Target, a universal stress protein from Bacillales: MFTNILVAVDGSETSQKAVEWAKQTHEALPEAKITFVHVFQPFVPVIAGYPAAVIPQPQDVLSPEETPSYQAWAQFEDKSRVAYRNILGGAAEEICNEAEAKECDLIVVGSVGHGLVSSVLLGSVSAKVLHHAKCSVLIVR

Starting minibinder, 63 residues: MHPPPGYVFSEDEKHLVIFLDEDPLVLFKIRNRREGERAVREFGAEPREGEYREEADEVFRHL

The two are predicted to dock like this:
């Protein structure tokens, strides 16, 4: 079964269902490692090709305890197999890059993010993760 | 009311979707059918392709 699982979280209702799945899985698979990842969207001003200082997004100034990745991680009493990460970048790209770098065998994403609920299966992030991931993907709806 | 998990293989057998009772689905990237059949057994999934064909086809279109 799965042994190295990345769970993408954005604080939405579907990402909370992904956290609930992760808690059940952590109990059911005693050797599984779970990493919760939150990706902040960057704002980079472009001035004639000269890189300006990156202007932090609101999430970039949050303490770790205020992020959805930390909040998911904090729910676990046994933290020996659970971690969290906060990454600046494009959501789907950084999710897939982190999964590859950590040699994850599963990526868990919510089907939609904030504000979008549909009988169609996928929002933009989940669709891009399905397209680009090199490992298996679990979609929580 | 709560059918057992279902599964659908892609035509090229590089992908497998397992549909779980409580809404989640899992897309597996597989090297061959044998690898997918192991996952099917581990999930206790049944060959119910007709019931999930439309949803599986939607997933496969994003690949």
């Amino acid at each position: 079964m799965f042994t190295n699982i990345l769970v993408a979280v954005d604080g939405s209702e579907t990402s909370q269902k992904a956290v609930e799945w992760a808690k059940q899985t952590h109990e059911a698979l005693p050797e599984a490692k779970i990493t919760f990842v939150h990706v902040f969207q960057p704002f980079v001003p472009v001035i004639a090709g000269y890189p300006a200082a990156v202007i932090p997004q609101p999430q970039d100034v949050l303490s770790p305890e205020e992020t959805p990745s930390y909040q998911a991680w904090a729910q676990f009493e046994d933290k020996s197999r659970v971690a969290y990460r906060n990454i600046l970048g494009g959501a789907a790209e950084e999710i897939c890059n982190e999964a590859e770098a950590k040699e994850c065998d599963l990526i868990v994403v919510g089907s939609v993010g904030h504000g979008l609920v549909s009988s169609v299966l996928l929002g933009s992030v989940s669709a891009k993760v399905l397209h680009h991931a090199k490992c298996s993907v679990l979609i929580v709806r | 009311m709560h059918p057992p998990p279902g599964y659908v293989f892609s035509e090229d057998e590089k992908h497998l979707v397992i549909f779980l009772d409580e809404d989640p689905l899992v897309l597996f990237k597989i090297r061959n059918r044998r690898e997918g059949e192991r996952a099917v057994r581990e999930f206790g999934a049944e060959p119910r392709e007709g019931e999930y064909r439309e949803e599986a086809d939607e997933v496969f279109r994003h690949l």

The site centred on the target strand from Ser136 to Val140. The binder's third strand paired with it, Leu25 and Leu27 making backbone hydrogen bonds to target Ile139 and Val137. Binder Pro24 and Val26 rested on target Leu138, Phe28 met target Phe2, and Lys29 hydrogen-bonded to the backbone of target Leu130 and Ala133. Phe43, in the binder's first helix, touched target Met1, while binder His62 and Leu63 lay against the target helix carrying Ala127, Leu130 and His131.

None of these binders was made or assayed; all structures and outcomes were computed.

## Mutant 1

Together, p.Gly6Ala, p.Phe28Ile and p.Phe43His probably left the binder holding the target less tightly in the model. No reliable pose emerged. Binder Gly6 had made no steady contact, so losing the phenylalanines against target Phe2 and Met1 seemed the likelier cause.

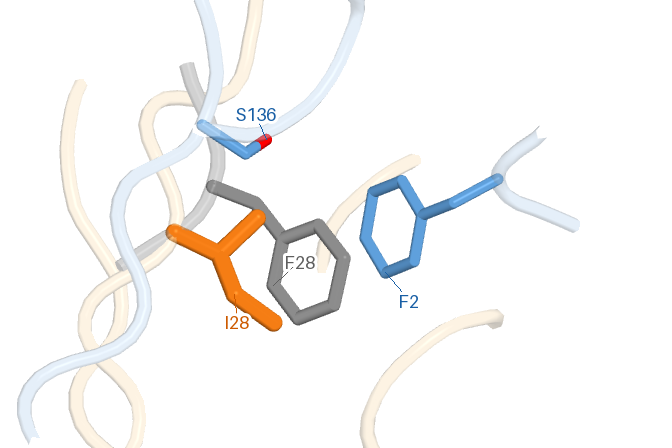
The p.Phe28Ile site, with the old side chain gray, the new one orange, and target Phe2 and Ser136 blue. Dashes in these pictures mark polar contacts in a single prediction; the description keeps to bonds found in a majority of the models.

## Mutant 2

According to the model, p.Pro24Val likely enhanced binding greatly, and this mutant became the current lead. Valine kept the contact with target Leu138 and added Trp21, while binder Asp23 gained a backbone hydrogen bond with target Arg141. Proline lacks an amide hydrogen and suits strands poorly, so valine plausibly let the pairing extend.

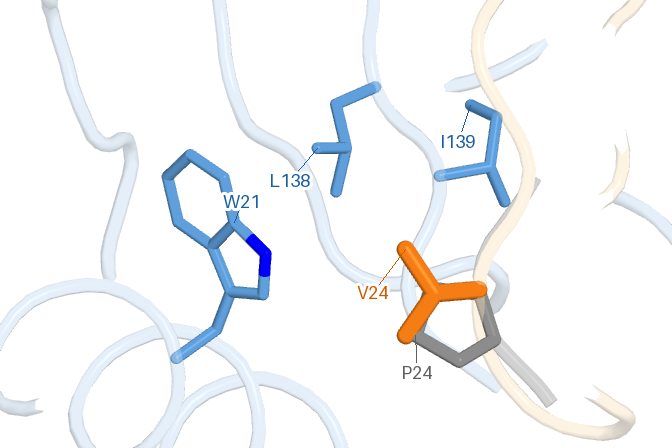
Binder p.Pro24Val beside target Trp21, Leu138 and Ile139.

## Mutant 3

Once p.Glu22Asp, p.Val24Leu and p.Glu42Asn were introduced, the predicted interaction weakened. Binder Leu24 kept target Trp21 but traded Leu138 for Val140, perhaps a poorer fit. Asp22 retained the backbone bond to target Arg141, and Asn42 lost a marginal touch on target Met1. A new salt bridge from binder Asp23 to target Lys17 did not compensate.

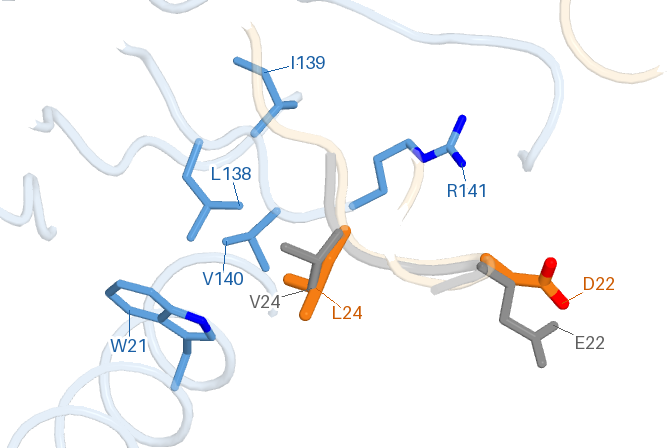
Binder p.Val24Leu and p.Glu22Asp with target Trp21, Leu138, Val140 and Arg141.

## Mutant 4

The affinity prediction for p.Asp23Glu showed no real departure from the current lead, and the mutation was not kept. Either loop residue bonded to target Arg141 backbone to backbone, which may explain why side-chain length mattered little.

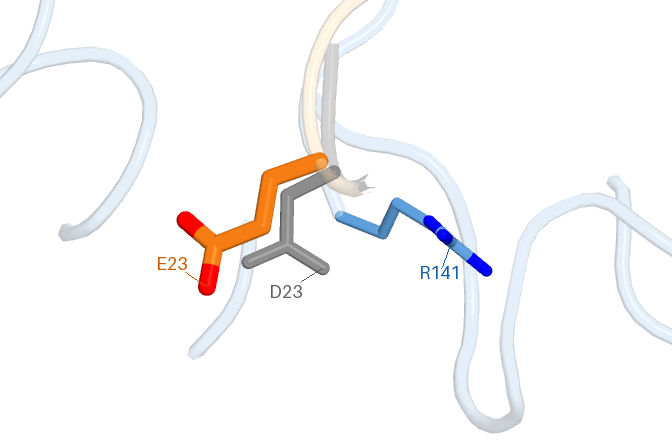
Binder p.Asp23Glu beside target Arg141.

## Mutant 5

For p.Leu20Glu, p.Phe28Val and p.His62Phe, the computed verdict was a large loss. The binder could not be placed with confidence. Charge near target Leu138, a smaller partner for target Phe2, or altered packing on target Leu122 and Ala127 could each have contributed.

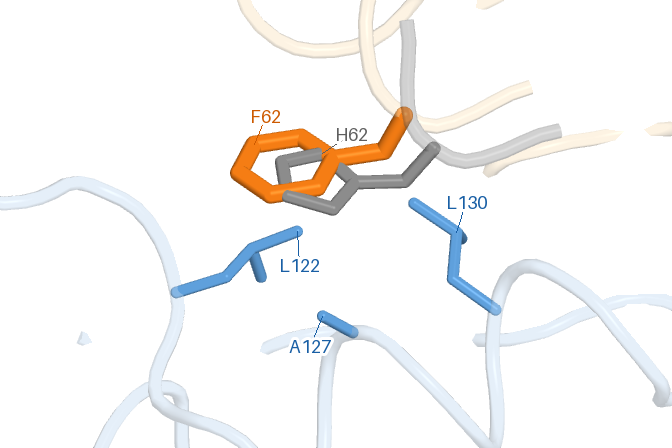
Binder p.His62Phe with target Leu122, Ala127 and Leu130.

## Mutant 6

Against the current lead, p.Val26Ile, p.Leu27Glu and p.Glu55Asp raised predicted affinity, and all three were carried forward. Binder Ile26, one carbon larger, reached target Phe2 as well as Leu138. Glu27 preserved the packing on target Leu130 and the backbone bond to Val137. Asp55, in the binder's second helix, kept the salt bridge to target Arg141 and added contact with Leu121. Binder Lys29 settled against target Lys134 and Cys135, moving its hydrogen bond from Ala133 to Cys135. No single mutation could be credited.

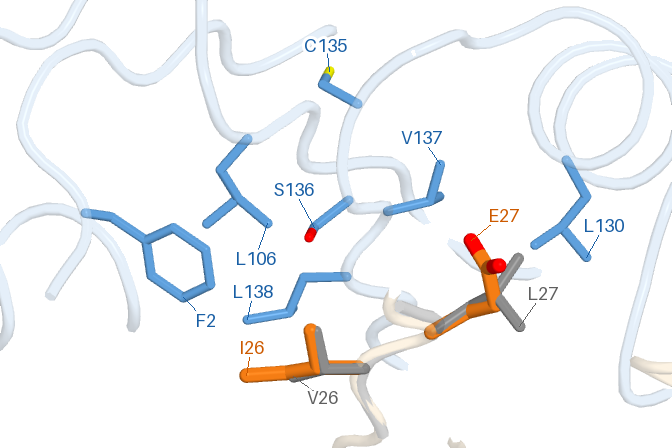
Binder p.Val26Ile and p.Leu27Glu with target Phe2, Leu130, Val137 and Leu138.

## Mutant 7

The mutations p.Asp23Leu, p.Lys29Glu and p.Glu58Tyr probably left modelled binding far looser, with no dependable pose. Reversing the charge of binder Lys29 removed a donor suited to the backbone carbonyl of target Cys135. Tyrosine may also have fitted poorly where binder Glu58 had met target Leu121 and Leu122.

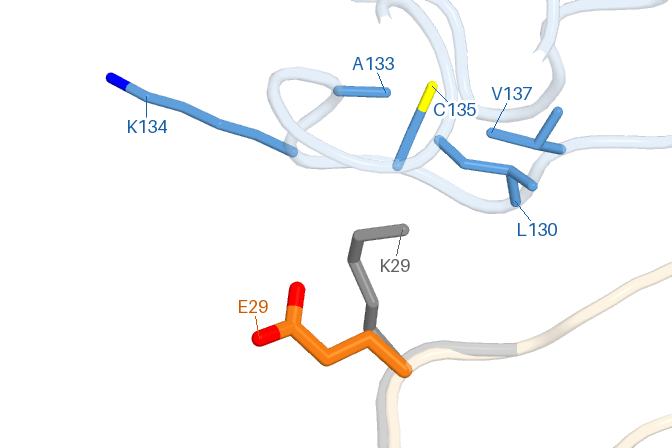
Binder p.Lys29Glu, laid onto the earlier design's pose, near target Ala133, Lys134 and Cys135.

## Mutant 8

The model indicated that p.Val24Ile, p.Glu27Leu and p.Phe28Lys likely diminished binding. Binder Ile24 added target Val140 and Leu27 kept its position's contacts, but Lys28 gave up target Phe2 and only grazed Ser136. Binder Lys29 also slipped from target Cys135 back to Ala133. The missing aromatic pair was a plausible cause.

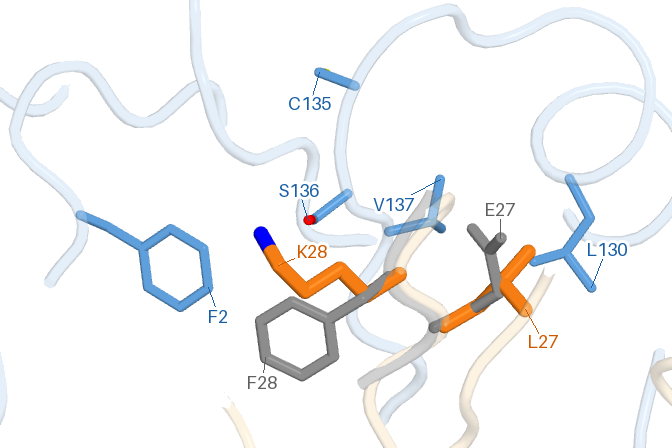
Binder p.Glu27Leu and p.Phe28Lys with target Phe2, Leu130 and Ser136.

## Mutant 9

With p.Pro5Tyr, p.Val24Ala and p.Ile26Val in place, the computed interaction weakened sharply. Binder position 5 stayed off the interface. Ala24 lost target Leu138 and merely brushed Ile139 and Val140, while Val26 no longer reached target Phe2. Although binder Phe43 picked up that ring, shrinking both strand residues probably left the hydrophobic patch underfilled.

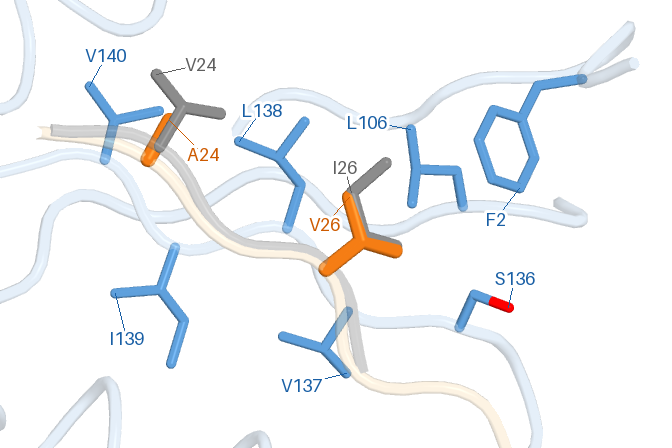
Binder p.Ile26Val and p.Val24Ala with target Phe2, Leu138 and Val140.

## Mutant 10

Predicted affinity for p.Glu22Pro declined from the current lead. This loop position went from skimming target Arg141 to making a backbone hydrogen bond with it, and binder Asp23 packed there too. Binder Glu58 lost target Leu122, but these mixed changes did not clearly explain the result.

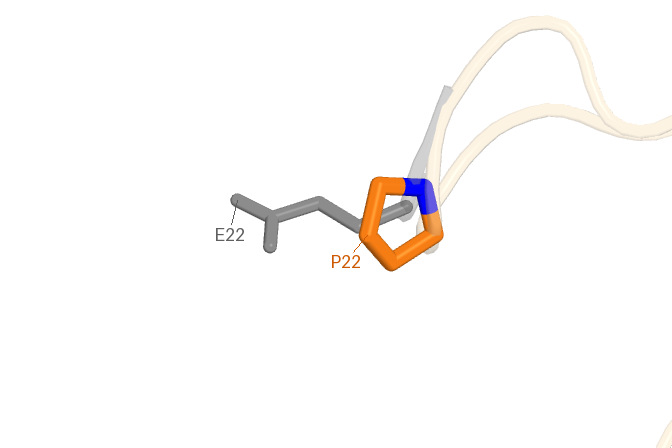
Binder p.Glu22Pro, with no target residue close enough to draw.

## Mutant 11

The modelled verdict on p.Val24Ile, p.Ile26Val and p.Asp55Ile was roughly neutral, and the current lead stayed. Binder Val26 lost target Phe2, and Ile55 gave up the salt bridge to target Arg141. In possible compensation, binder Ile24 spanned target Trp21, Leu138 and Val140, and binder His62 gained target Leu130.

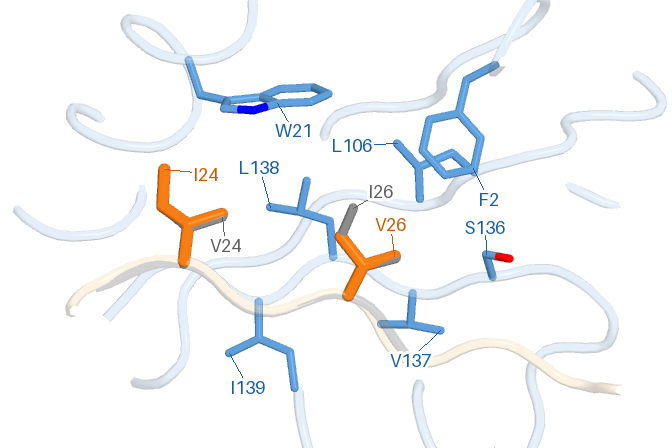
Binder p.Ile26Val and p.Val24Ile with target Phe2, Trp21 and Leu138.

## Mutant 12

Relative to the current lead, p.Ile26Asn, p.Phe43Arg and p.Asp55Leu lowered predicted affinity greatly. No trustworthy pose remained to inspect. Polar groups replaced the hydrophobic partners of target Phe2, Leu138 and Met1, and the acid facing target Arg141 disappeared, all plausible mismatches.

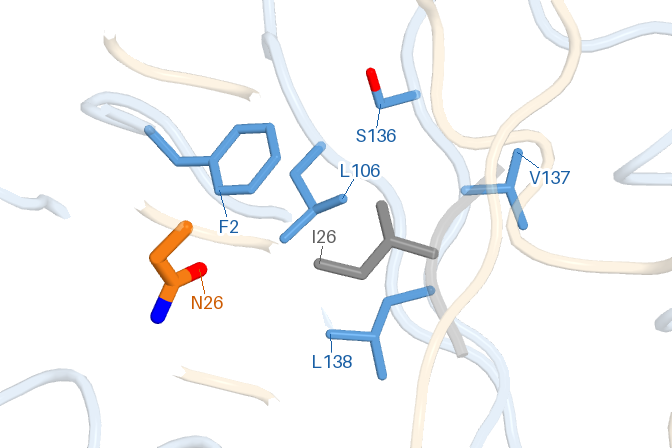
Binder p.Ile26Asn, laid onto the earlier design's pose, near target Phe2 and Leu138.

## Mutant 13

Combining p.Leu20Phe, p.Ile26Phe and p.Glu27Lys probably left the binder far less tightly bound in the model, its placement uncertain. The new rings may have crowded the surface around target Trp21, Phe2 and Leu138, though the charge reversal beside target Leu130 could equally have mattered.

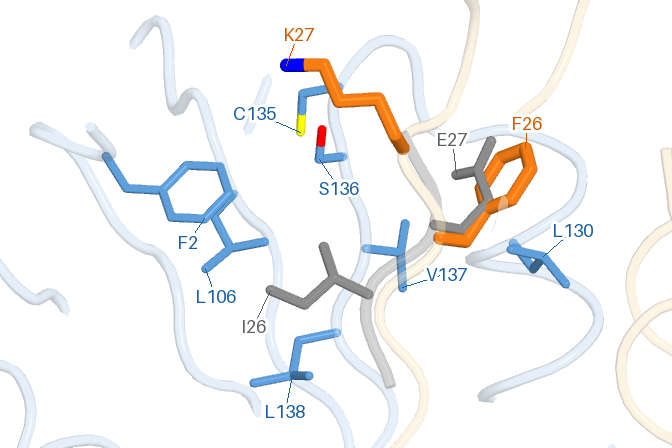
Binder p.Ile26Phe and p.Glu27Lys with target Phe2, Leu130 and Leu138.

## Mutant 14

By the model's account, p.Ile26Val, p.Glu27Leu and p.Phe43His likely reduced binding. Binder Val26 lost target Phe2, His43 left target Met1, and Lys29 withdrew from target Lys134 and Cys135. Renewed contact between binder Val24 and target Trp21 apparently fell short of covering these losses.

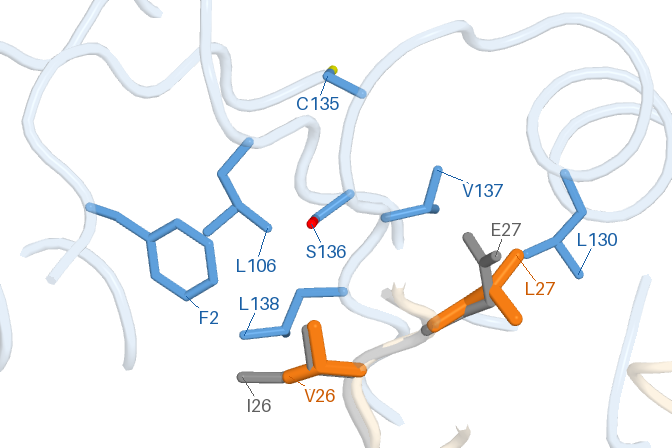
Binder p.Ile26Val and p.Glu27Leu with target Phe2, Leu130, Cys135 and Leu138.

## Mutant 15

After p.Glu27Leu, p.Phe28Lys and p.His62Ile went in, the predicted interaction weakened greatly. As in mutant 8, binder Lys28 lost target Phe2 and Lys29 left target Cys135. Binder Ile62 retained histidine's contacts with target Leu122, Ala127 and His131, so the contacts did not explain the steeper fall.

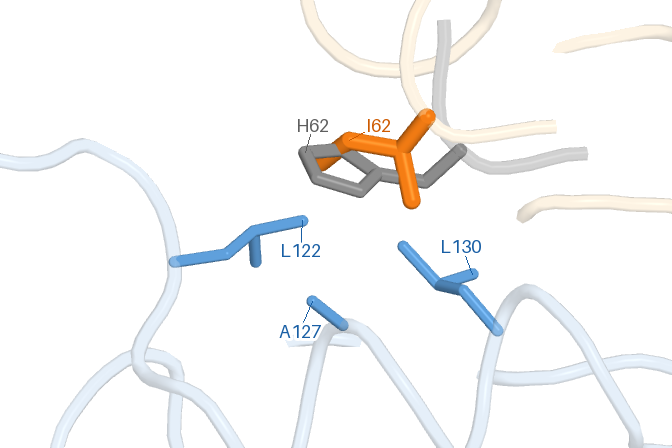
Binder p.His62Ile with target Leu122, Ala127 and Leu130.

## Mutant 16

Computed affinity for p.Glu22Pro, p.Ala39Ile and p.Asp57Glu improved over the current lead, and all three were adopted. Binder Pro22 and Asp23 engaged target Arg141 as in mutant 10, but this time binder Glu58 kept target Leu122. Neither Ile39 nor Glu57, both in binder helices, touched the target steadily. Since the proline alone had fared worse, one or both presumably helped indirectly, perhaps by settling the binder's fold.

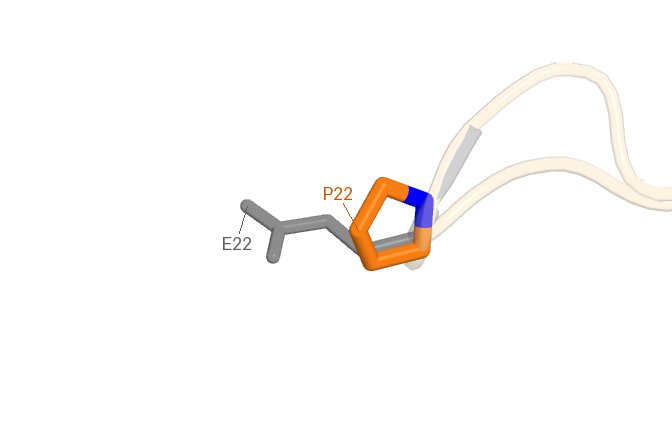
The binder's p.Glu22Pro site, with no target residue near enough to show.

## Mutant 17

For p.His15Trp, p.Phe28Lys and p.Asp55Glu, the predicted verdict was a heavy loss, without a credible pose. Binder His15 had made no steady contact. Removing the ring against target Phe2 was again a suspect, as was disturbing binder Asp55 beside target Leu121 and Arg141.

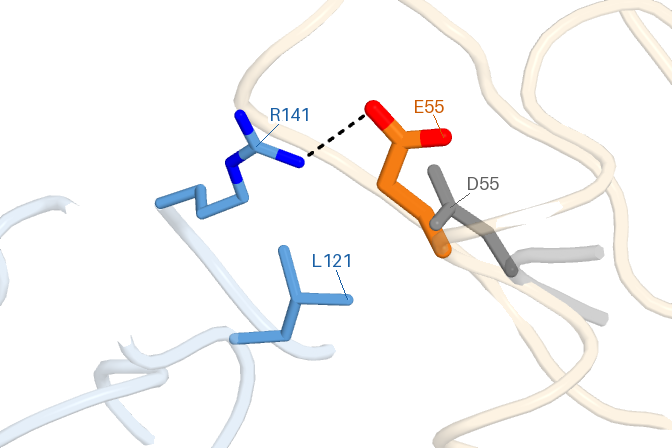
Binder p.Asp55Glu with target Leu121 and Arg141.

## Mutant 18

With the current lead as baseline, p.Ile26Val, p.Glu27Leu and p.Asp55Glu lowered expected affinity. This reversed mutant 6: binder Val26 lost target Phe2, Glu55 kept its salt bridge but lost target Leu121, and the Lys29 hydrogen bond returned to target Ala133. The result supported the earlier trio as a set.

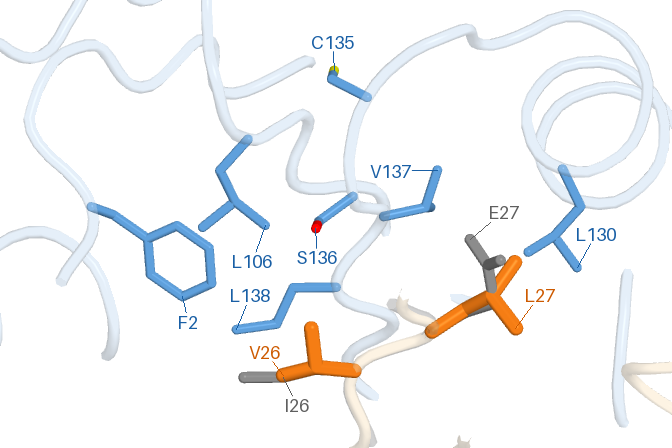
Binder p.Ile26Val and p.Glu27Leu near target Phe2, Leu130, Val137 and Leu138.

## Mutant 19

Together, p.Ile26Met, p.Asp55Ser and p.Val59Ile probably left predicted binding much weaker, and no convincing pose was found. Methionine lacked isoleucine's strand-favoring branch, serine could not form the salt bridge to target Arg141, and binder Ile59 added bulk against target Leu130. Any of these could have been responsible.

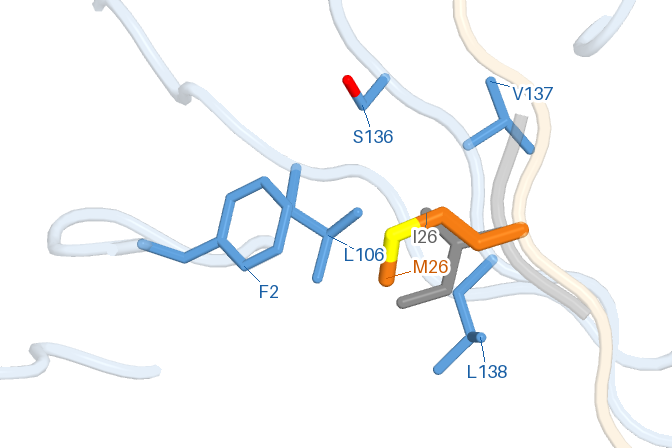
Binder p.Ile26Met with target Phe2, Leu106 and Leu138.

## The final design and the target's preferences

The best design was mutant 16: MHPPPGYVFSEDEKHLVIFLDPDVLIEFKIRNRREGERIVREFGAEPREGEYREDAEEVFRHL

It carried p.Glu22Pro, p.Pro24Val, p.Val26Ile, p.Leu27Glu, p.Ala39Ile, p.Glu55Asp and p.Asp57Glu. Its predicted binding was far better than the start's, with a confidently modelled interface.

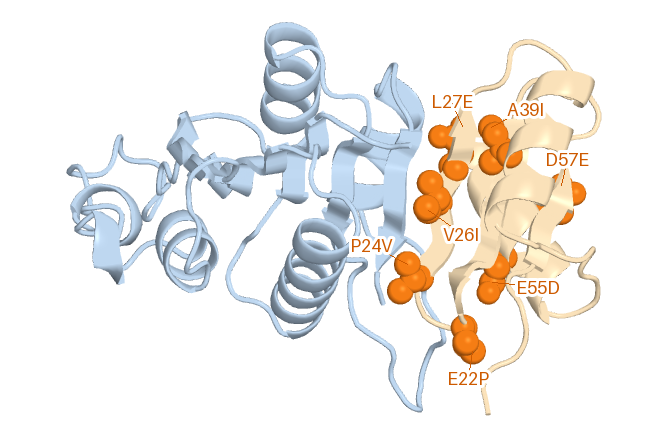
The final complex, with the target pale blue, the binder pale orange, and side chains that differ from the start as orange spheres.

The predictions favored a binder that paired with the target's strand, with backbone bonds from positions 23, 25 and 27 to target Arg141, Ile139 and Val137. They favored branched hydrophobic residues over target Leu138: valine at 24, the only gain traced to a single mutation, and isoleucine at 26, which also reached target Phe2. Isoleucine at 24 with valine at 26 was tolerated in one combination.

Around that strand, the preferred binder set Phe28 against target Phe2, Phe43 against target Met1, and Lys29 against the backbone of target Cys135, a bond that was lost when binder Glu27 reverted to leucine. Its second helix offered a short acid at 55 to target Arg141, while positions 58, 59 and 62 covered target Leu121, Leu122, Ala127 and Leu130.

The predictions disfavored proline at binder position 24, and proline at 22 without the accompanying helix mutations. Mutants also fared worse with alanine or leucine at 24, with asparagine, phenylalanine or methionine at 26, or with binder Phe28, Lys29, Phe43 or His62 replaced. Those changes always came with others, so each remained a caution rather than a proven cause.